Nanobody variants against a DUF1617 family protein

The target is a DUF1617 family protein from Bacillota, and the sequence used here may represent just one of its domains. The binding site is largely helical, with a hydrophobic patch bordered by glutamates.

Target sequence: MKLTNQTLLNSISKLRVLSQKQLPVKVSYAIAKNISKIEKELTIYEIERQKLIDKYAEKDNEGKVVADNNGQIKFKDKEGWEKDIKELLDIENEIDIHKFKIEELEGYNMTPAELMSIEYMIEE

The binder is a nanobody (VHH) of 116 residues, starting from this sequence: QLQLVESGGGLVQAGGSMRLSCAASGSIANLIMGWHRQAPGKQRELVAAILGSISAADDSVKGRFTISRDNTKNTVYLQMNSLKVEDTAVYYCARHQFDPRLGSYWGQGTQVTVSS

Backbone model:
């Protein structure tokens, strides 16, 4: 399955919260496996993101990245940063998603947001 | 391109019931489908979603609203019971995508007005 870095970032915090819920064994196992696989990909993303920060961030006299009053990084080339970070976020990752059958969720309470967060893990 | 057309809205008294329909121009069998609503001056909010045989409703409407689908008719339903004045809104059917770059498809909306 091909998933962008942006999609992985949007999903990981929701999956971590969902992993704390009491769920059927097959669902709980699939969520745990997929968290591990997603975290592995996001490690690579973070390394590359840091390279972009080093390229575009303003630095002080000691070579440290400068932040504004809100704690946000100041960029010496904001347009270049926005272009390159968007490209990085749009990169697809081939991930062997561990799936489960939708019937394993019968009898369990889900919110609409929780249901949307696990769609890609459903085996048909 | 999938097209969605909502129907079934109108005026209803508080405590009453109403069923909304969402006709799709193509298969919805393997899609996550949802109902959203937007009250005047408020942001659009998700009230129910369905994927395969599994459905979910927001806590604000849980026990009163039920989403369902008929895959042979490519139609999604929202059964609304025990309606309250607070349920007054434009109701939108949507096809949701887990991958946001593919976008979501929305219907034109149907007005539901609950009178006291």
């Amino acid at each position: 399955m091909k998933l962008t870095n942006q999609t992985l970032l949007n999903s990981i915090s929701k999956l971590r919260v969902l992993s704390q819920k009491q769920l059927p064994v097959k669902v709980s196992y699939a969520i745990a496996k997929n968290i591990s696989k997603i975290e592995k990909e996001l490690t690579i993303y973070e390394i590359e993101r840091q390279k972009l920060i080093d390229k575009y961030a303003e630095k002080d006299n000691e070579g440290k990245v400068v932040a504004d009053n809100n704690g946000q990084i100041k960029f010496k080339d904001k347009e270049g940063w926005e272009k390159d970070i968007k490209e990085l976020l749009d990169i697809e990752n081939e991930i062997d998603i561990h799936k489960f059958k939708i019937e394993e969720l019968e009898g369990y309470n889900m919110t609409p947001a929780e249901l949307m967060s696990i769609e890609y893990m459903i085996e048909e | 391109q999938l097209q969605l057309v909502e129907s079934g809205g109108g005026l209803v008294q508080a405590g009453g019931s109403m069923r909304l329909s969402c006709a799709a121009s193509g298969s919805i069998a393997n899609l996550i489908m949802g109902w959203h609503r937007q009250a005047p001056g408020k942001q659009r909010e998700l009230v129910a979603a369905i994927l395969g045989s599994i459905s979910a409703a927001d806590d604000s409407v849980k026990g009163r609203f039920t989403i369902s689908r008929d895959n042979t008719k490519n139609t999604v339903y929202l059964q609304m019971n025990s309606l309250k004045v607070e349920d007054t809104a434009v109701y939108y059917c949507a096809r949701h995508q887990f991958d946001p770059r593919l976008g979501s498809y929305w219907g034109q909306g149907t007005q539901v007005t609950v009178s006291s």

All structures and changes in binding described here come from computation, and none has been measured. Residues are numbered sequentially along each chain, not by an antibody scheme.

At the start, the binder's CDR2 loop lies against target Ile102, Leu105, Pro112 and Leu115. CDR3 reaches from target Met116 and Tyr120 to Thr7 and Glu92, while CDR1 touches target Glu119 and Glu124, among others. Each mutant is made from, and compared with, the current lead, meaning the best design so far.

Mutant 1. N30K is predicted to be helpful and becomes the current lead. Binder Asn30, in CDR1, rests against target Glu124, whereas the lysine has no lasting partner. The contacts therefore do not explain the gain, although a positive charge may suit this acidic neighborhood even without a salt bridge.

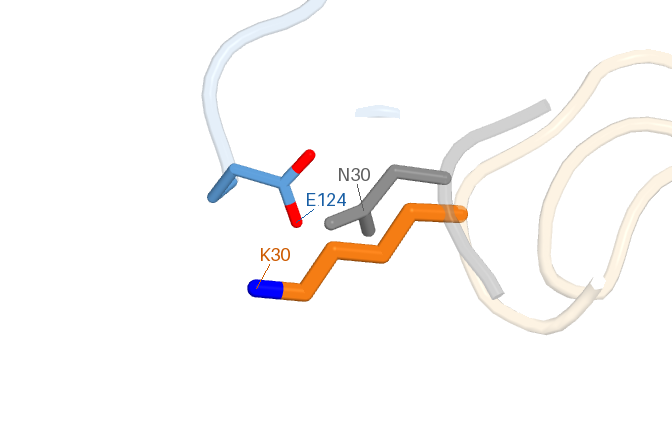
N30K near target Glu124, with the old side chain in gray, the new one in orange and the target in blue. Throughout, dashed lines are the polar contacts of just the one model drawn; the discussion ignores those that don't recur across predictions.

Mutant 2. L51F+F98I is superior by the score, and both mutations are carried forward. In CDR2, Phe51 keeps the leucine's contacts with target Leu115 and Glu119 and trades Ile102 for Ile122. In CDR3, Ile98 retains target Thr7 and Tyr120 but gives up Leu3, Ser11 and a backbone hydrogen bond to Glu119. Binder Ser53 also gains a hydrogen bond to target Glu106. The new hydrophobic shapes may fit better, but neither mutation can be credited alone.

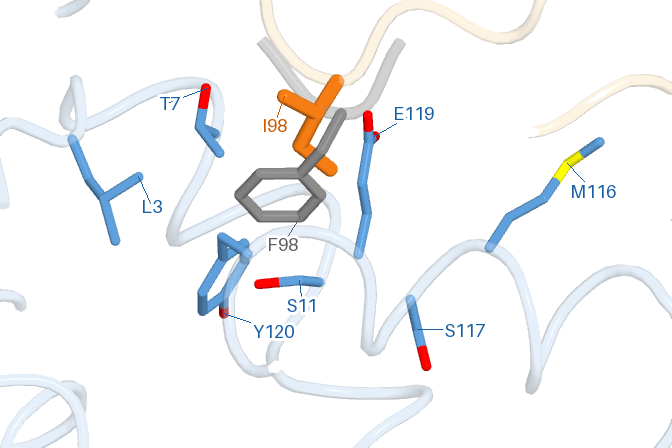
F98I among target Leu3, Thr7, Ser11, Glu119 and Tyr120.

Mutant 3. F51I+R101Y is predicted to destabilize the complex greatly. In the current lead, binder Phe51 lies against target Leu115, Glu119 and Ile122, and Arg101 in CDR3 forms a salt bridge with target Glu92. The mutant cannot be placed reliably on the target. Tyrosine cannot supply that charge pairing, a plausible cost, though R101Y is not tested alone.

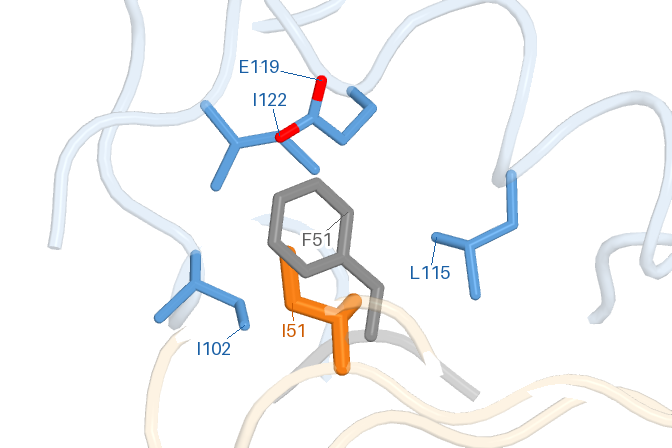
F51I beside target Ile102, Leu115, Glu119 and Ile122.

Mutant 4. G52R is predicted to be harmless but no improvement, so it is not kept. Gly52 in CDR2 has no regular partner, while arginine reaches target Ile102 and forms a salt bridge with Glu124. The cost of ordering a long, flexible side chain may cancel what these contacts offer.

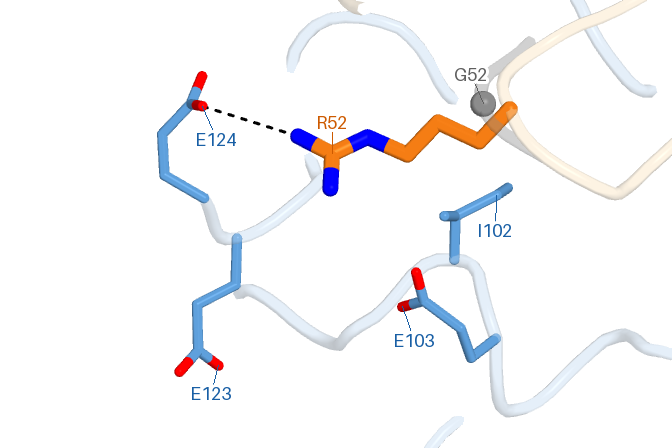
G52R with target Ile102, Glu103, Glu123 and Glu124.

Mutant 5. For A56M+I98Y, the predicted effect is strongly negative. Ala56 in CDR2 sits against target Met110, Thr111 and Pro112, and binder Ile98 against target Thr7 and Tyr120. Both replacements are larger, which suggests crowding, but there is no dependable model of the complex to show where the trouble lies.

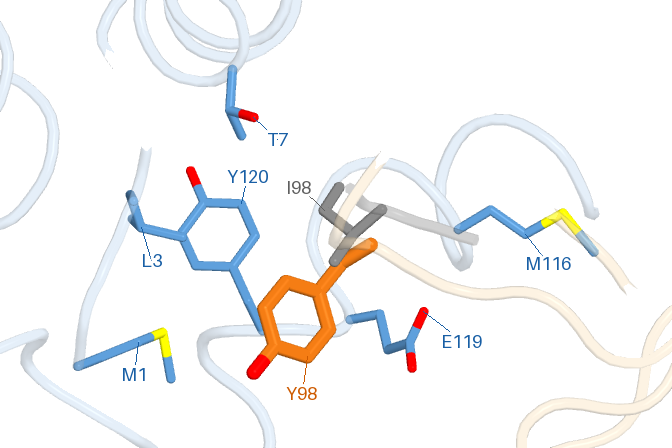
I98Y near target Leu3, Thr7, Met116, Glu119 and Tyr120.

Mutant 6. A49T is inferior by the score. Ala49 in CDR2 touches target Pro112, and threonine keeps that contact while adding Leu115. An extra contact need not be favorable: a branched side chain with a hydroxyl group may be too bulky or too polar for this hydrophobic spot.

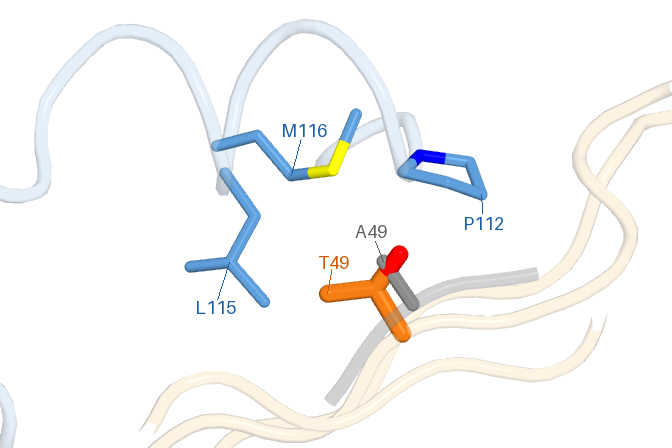
A49T facing target Pro112, Leu115 and Met116.

Mutant 7. F51I+I54V has an essentially neutral predicted effect, and the current lead stands. Binder Ile51 keeps target Ile122 and picks up Ile102, but loses Leu115 and Glu119. Val54, also in CDR2, meets the same target residues as the isoleucine it replaces: Ile102, Leu105, Glu106 and Leu115. This patch appears to tolerate somewhat smaller side chains that remain hydrophobic.

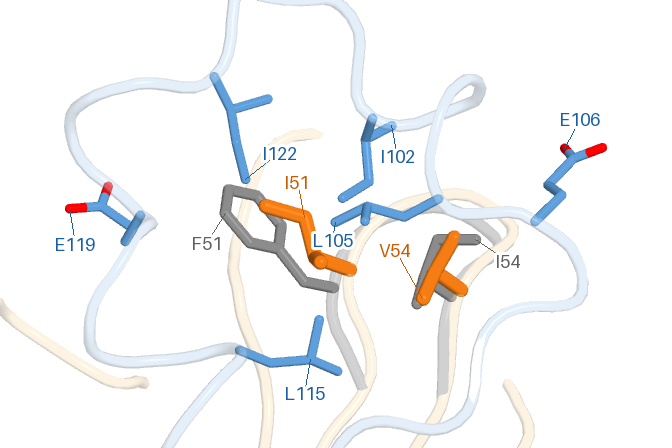
F51I+I54V against target Ile102, Leu105, Glu106, Leu115, Glu119 and Ile122.

Mutant 8. I54Q is predicted to be harmful. The glutamine still touches target Ile102 and Leu105 and hydrogen-bonds to the Leu105 backbone, but it no longer reaches Glu106 or Leu115. The bond from binder Ser53 to target Glu106 also disappears. The new polar interaction apparently fails to repay the lost hydrophobic packing.

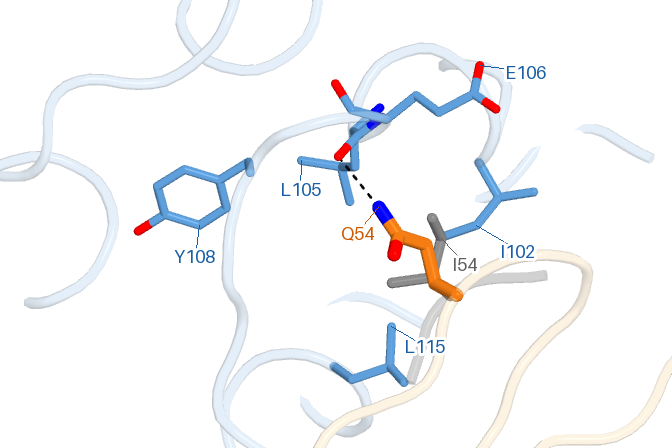
I54Q with target Ile102, Leu105, Glu106, Tyr108 and Leu115.

Mutant 9. A56I is far inferior by the score. The alanine's methyl group nestles against target Met110, Thr111 and Pro112, and with isoleucine there is no trustworthy binding arrangement. This single mutation suggests that binder position 56 has little spare room, which also fits the result for A56M+I98Y.

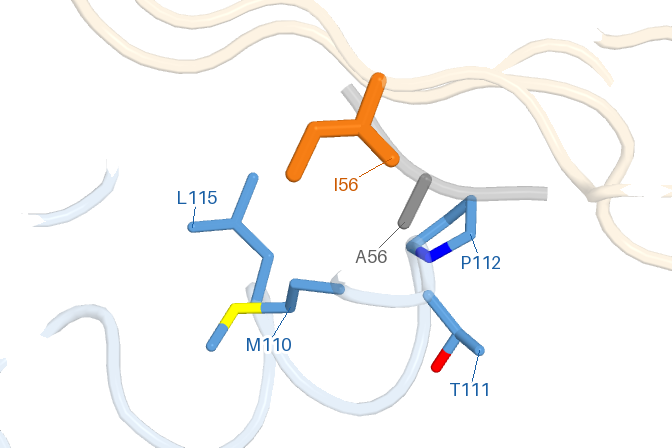
A56I beside target Met110, Thr111, Pro112 and Leu115.

Mutant 10. I98K is predicted to destabilize the complex. Binder Ile98 lies against target Thr7 and Tyr120, while lysine leaves both and touches Glu119 without forming a salt bridge. A nearby acid does not guarantee a useful charge pair, and the lost nonpolar packing probably matters more.

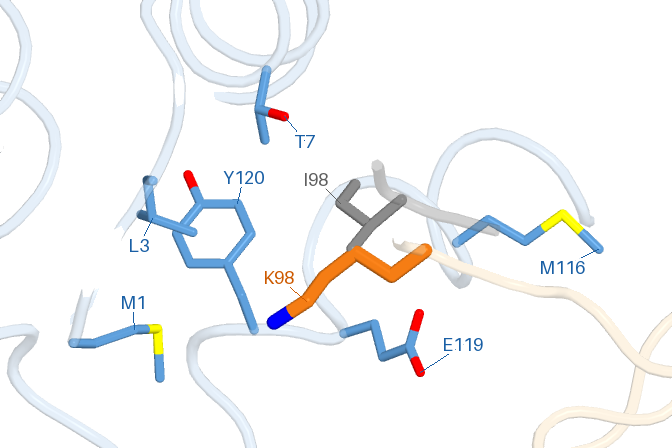
I98K among target Leu3, Thr7, Met116, Glu119 and Tyr120.

Mutant 11. With A49F, the predicted effect is very negative. An aromatic ring replaces the methyl group that meets target Pro112, and the binder's placement becomes uncertain. Taken with the milder loss from threonine, this points to a size limit at binder position 49.

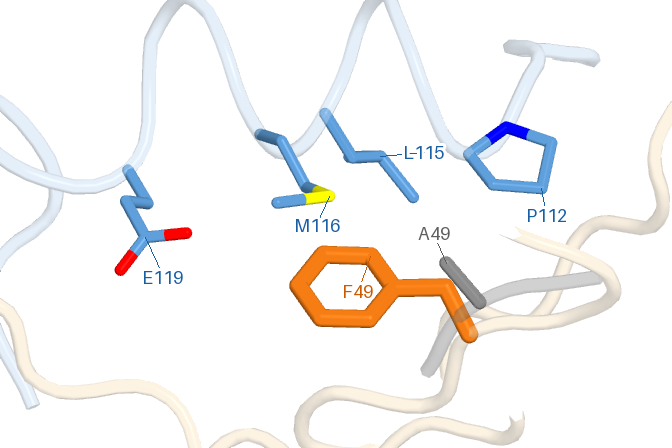
A49F near target Pro112, Leu115, Met116 and Glu119.

Mutant 12. A57P is about level by the score and is not adopted. At this CDR2 position, alanine and proline alike only graze target Met110 and Pro112. Binder Ala56 gains a contact with target Leu115, and binder Ile98 a backbone hydrogen bond to target Glu119, without net benefit. The backbone here seems to accept proline's rigidity.

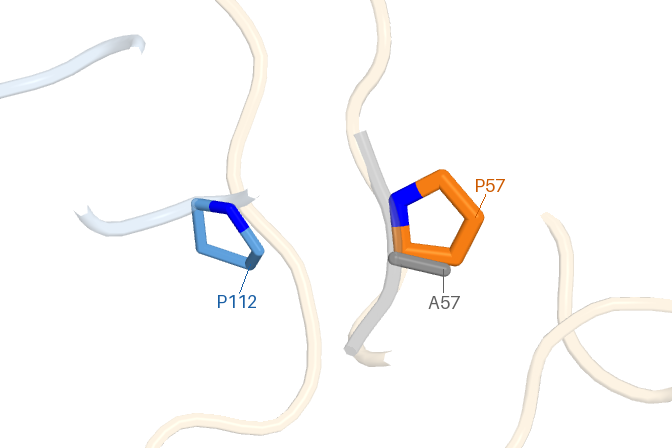
A57P next to target Pro112.

Mutant 13. F51I+H96L is predicted to be harmless, with no gain to displace the current lead. Binder Ile51 again exchanges target Leu115 and Glu119 for Ile102 while keeping Ile122. In CDR3, Leu96 rests on target Met116 just as histidine does. Both mutations may be near neutral, or their effects may offset each other.

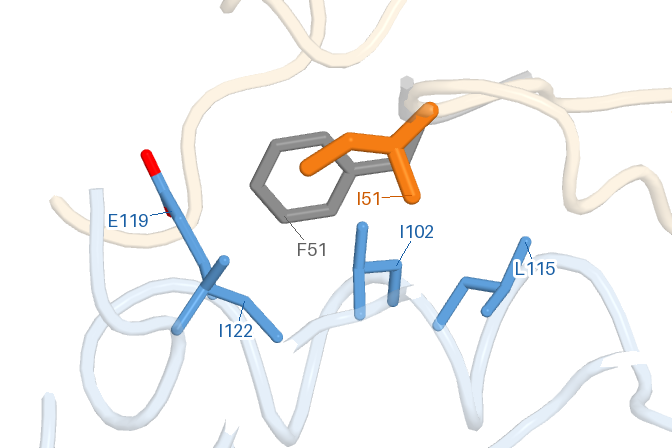
F51I with target Ile102, Leu115, Glu119 and Ile122 around it.

Mutant 14. I32R is predicted to be very harmful. Ile32 in CDR1 contacts target Met116 and Glu119, and the mutant yields no reliable bound structure. Arginine could in principle pair with that glutamate, but its length and charge may be hard to accommodate beside the methionine.

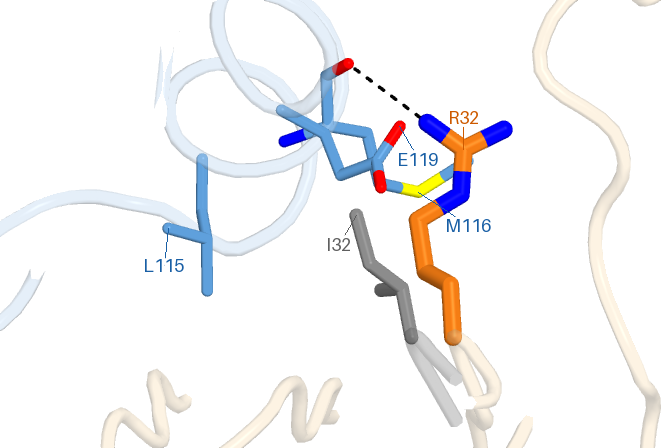
I32R facing target Leu115, Met116 and Glu119.

Mutant 15. The predicted effect of I50D+S53R is negative. In CDR2, Arg53 replaces the serine's hydrogen bond to target Glu106 with salt bridges to Glu103 and Glu106, and also touches Ile102. Binder Asp50 loses the isoleucine's faint contact with target Leu115, and binder Ile54 and Ala56 lose some packing. Aspartate may unsettle the loop enough to outweigh the salt bridges, but the two mutations cannot be separated.

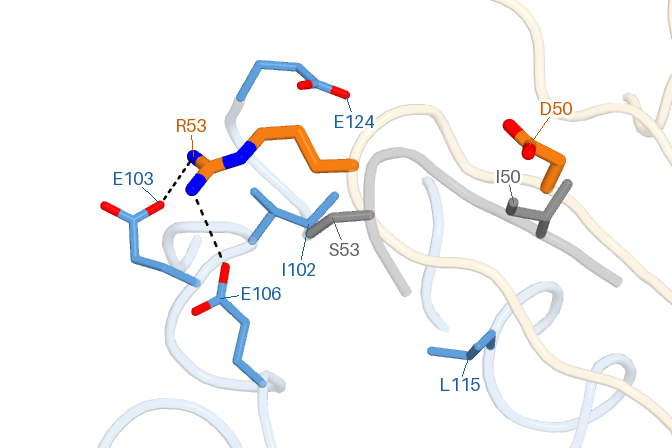
I50D+S53R near target Ile102, Glu103, Glu106 and Leu115.

Mutant 16. A49Y+A57Y is much inferior by the score. Both binder alanines lie near target Pro112, although Ala57 only brushes it, and the double mutant has no credible docked position. Crowding at binder position 49 would agree with A49T and A49F, leaving the role of Tyr57 unknown.

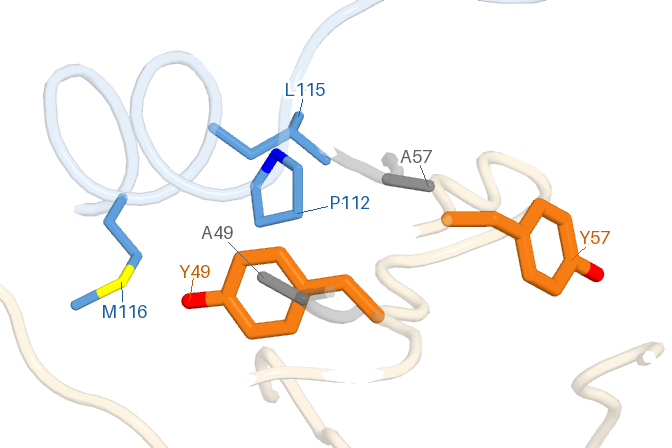
A49Y+A57Y beside target Pro112, Leu115 and Met116.

Mutant 17. H96L+Q97T is predicted to stabilize the complex greatly, and it becomes the current lead. Binder Leu96 keeps the contact with target Met116. Binder Gln97 has no consistent partner, but Thr97 hydrogen-bonds to target Glu119, which also gains a salt bridge from binder Arg95. Binder Ile98 leaves target Thr7 and engages Asn10 through packing and a backbone hydrogen bond. Since H96L brings no gain alongside F51I, Thr97 may be what reorganizes CDR3, although it could need Leu96 to do so.

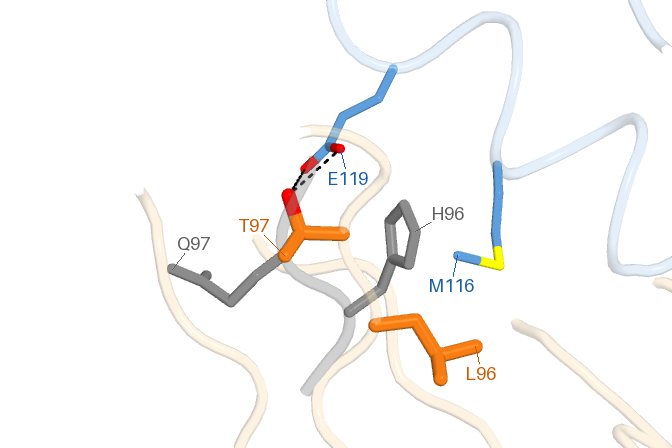
H96L+Q97T with target Met116 and Glu119.

Mutant 18. I54Y+I98Y has a strongly negative predicted effect. Binder Tyr54 hydrogen-bonds to the backbone of target Tyr108 and Met110, but target Glu106 loses its contacts with binder positions 53 and 54. Binder Tyr98 reaches target Leu3 and Thr7 while giving up Asn10, Ser11, Met116 and Ser117. The larger rings seem to find new partners at the expense of a closer fit, though their shares of the loss are unknown.

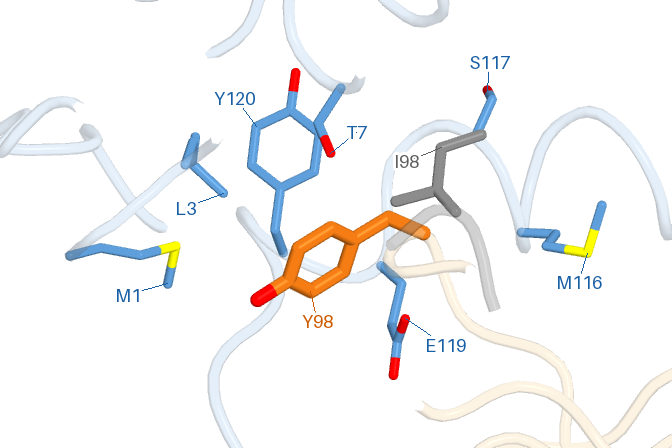
I98Y among target Leu3, Thr7, Met116, Ser117, Glu119 and Tyr120.

Mutant 19. F51H+L96W is predicted to be highly harmful. Binder His51 keeps target Ile102 and Ile122 but loses Leu115 and Glu119. Binder Trp96 still meets target Met116, yet binder Ile98 parts from target Asn10, and binder Ile54 from target Leu115. A more polar ring on the hydrophobic patch, a bulky one displacing CDR3, or both could be responsible.

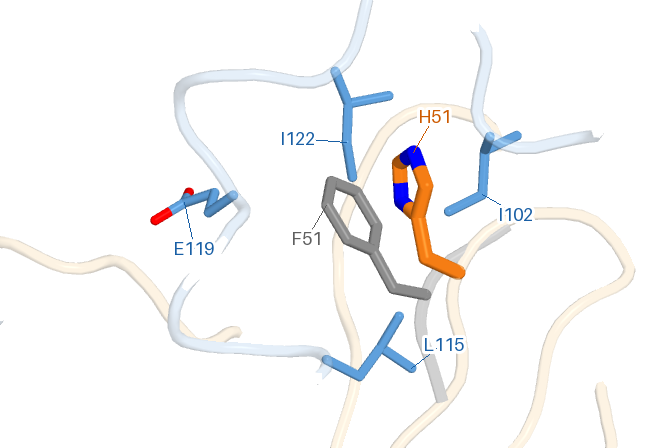
F51H against target Ile102, Leu115, Glu119 and Ile122.

The best design overall is mutant 17, which carries N30K+L51F+H96L+Q97T+F98I. It is far superior to the start by the score, and its interface is predicted with confidence.

Final sequence: QLQLVESGGGLVQAGGSMRLSCAASGSIAKLIMGWHRQAPGKQRELVAAIFGSISAADDSVKGRFTISRDNTKNTVYLQMNSLKVEDTAVYYCARLTIDPRLGSYWGQGTQVTVSS

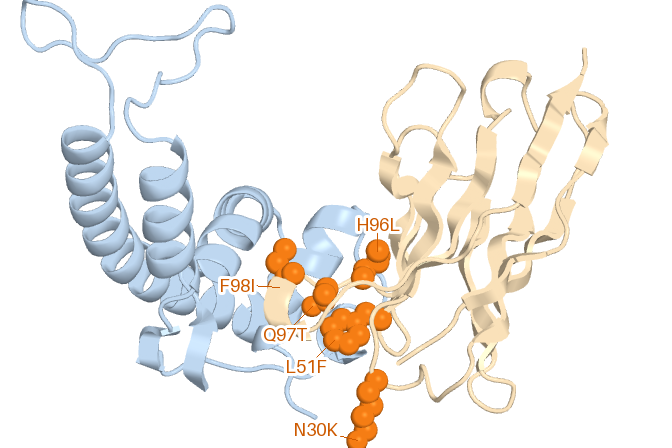
The final complex, with the target in pale blue, the binder in pale orange and the side chains that differ from the start as orange spheres.

The predictions favor a binder that covers the target's hydrophobic patch of Ile102, Leu105, Leu115 and Ile122 with nonpolar side chains. Binder Phe51 and Ile54 do this, and an isoleucine and valine pair serves about as well. Beside target Pro112, small residues are preferred, with alanine the best of those tried at binder positions 49 and 56.

Along the target helix bearing Met116, Glu119 and Tyr120, the favored CDR3 combines medium-sized aliphatic residues, Leu96 and Ile98, with polar Arg95 and Thr97, which both engage target Glu119. Further polar links join binder Ser53 to target Glu106, binder Asp99 to target Thr7, and binder Arg101 to target Glu92. Lysine is preferred to asparagine at binder position 30, despite having no fixed partner.

The predictions argue against added bulk at binder positions 49 and 56, glutamine at 54, and long, positively charged side chains at 32 or 98. Tyrosine at binder positions 54, 98 or 101, tryptophan at 96, histidine at 51 and aspartate at 50 are also suspect, although each is tested only in a pair. On this target, a new hydrogen bond or salt bridge is not enough to predict tighter binding, and it appears most useful when the hydrophobic fit around it is largely preserved.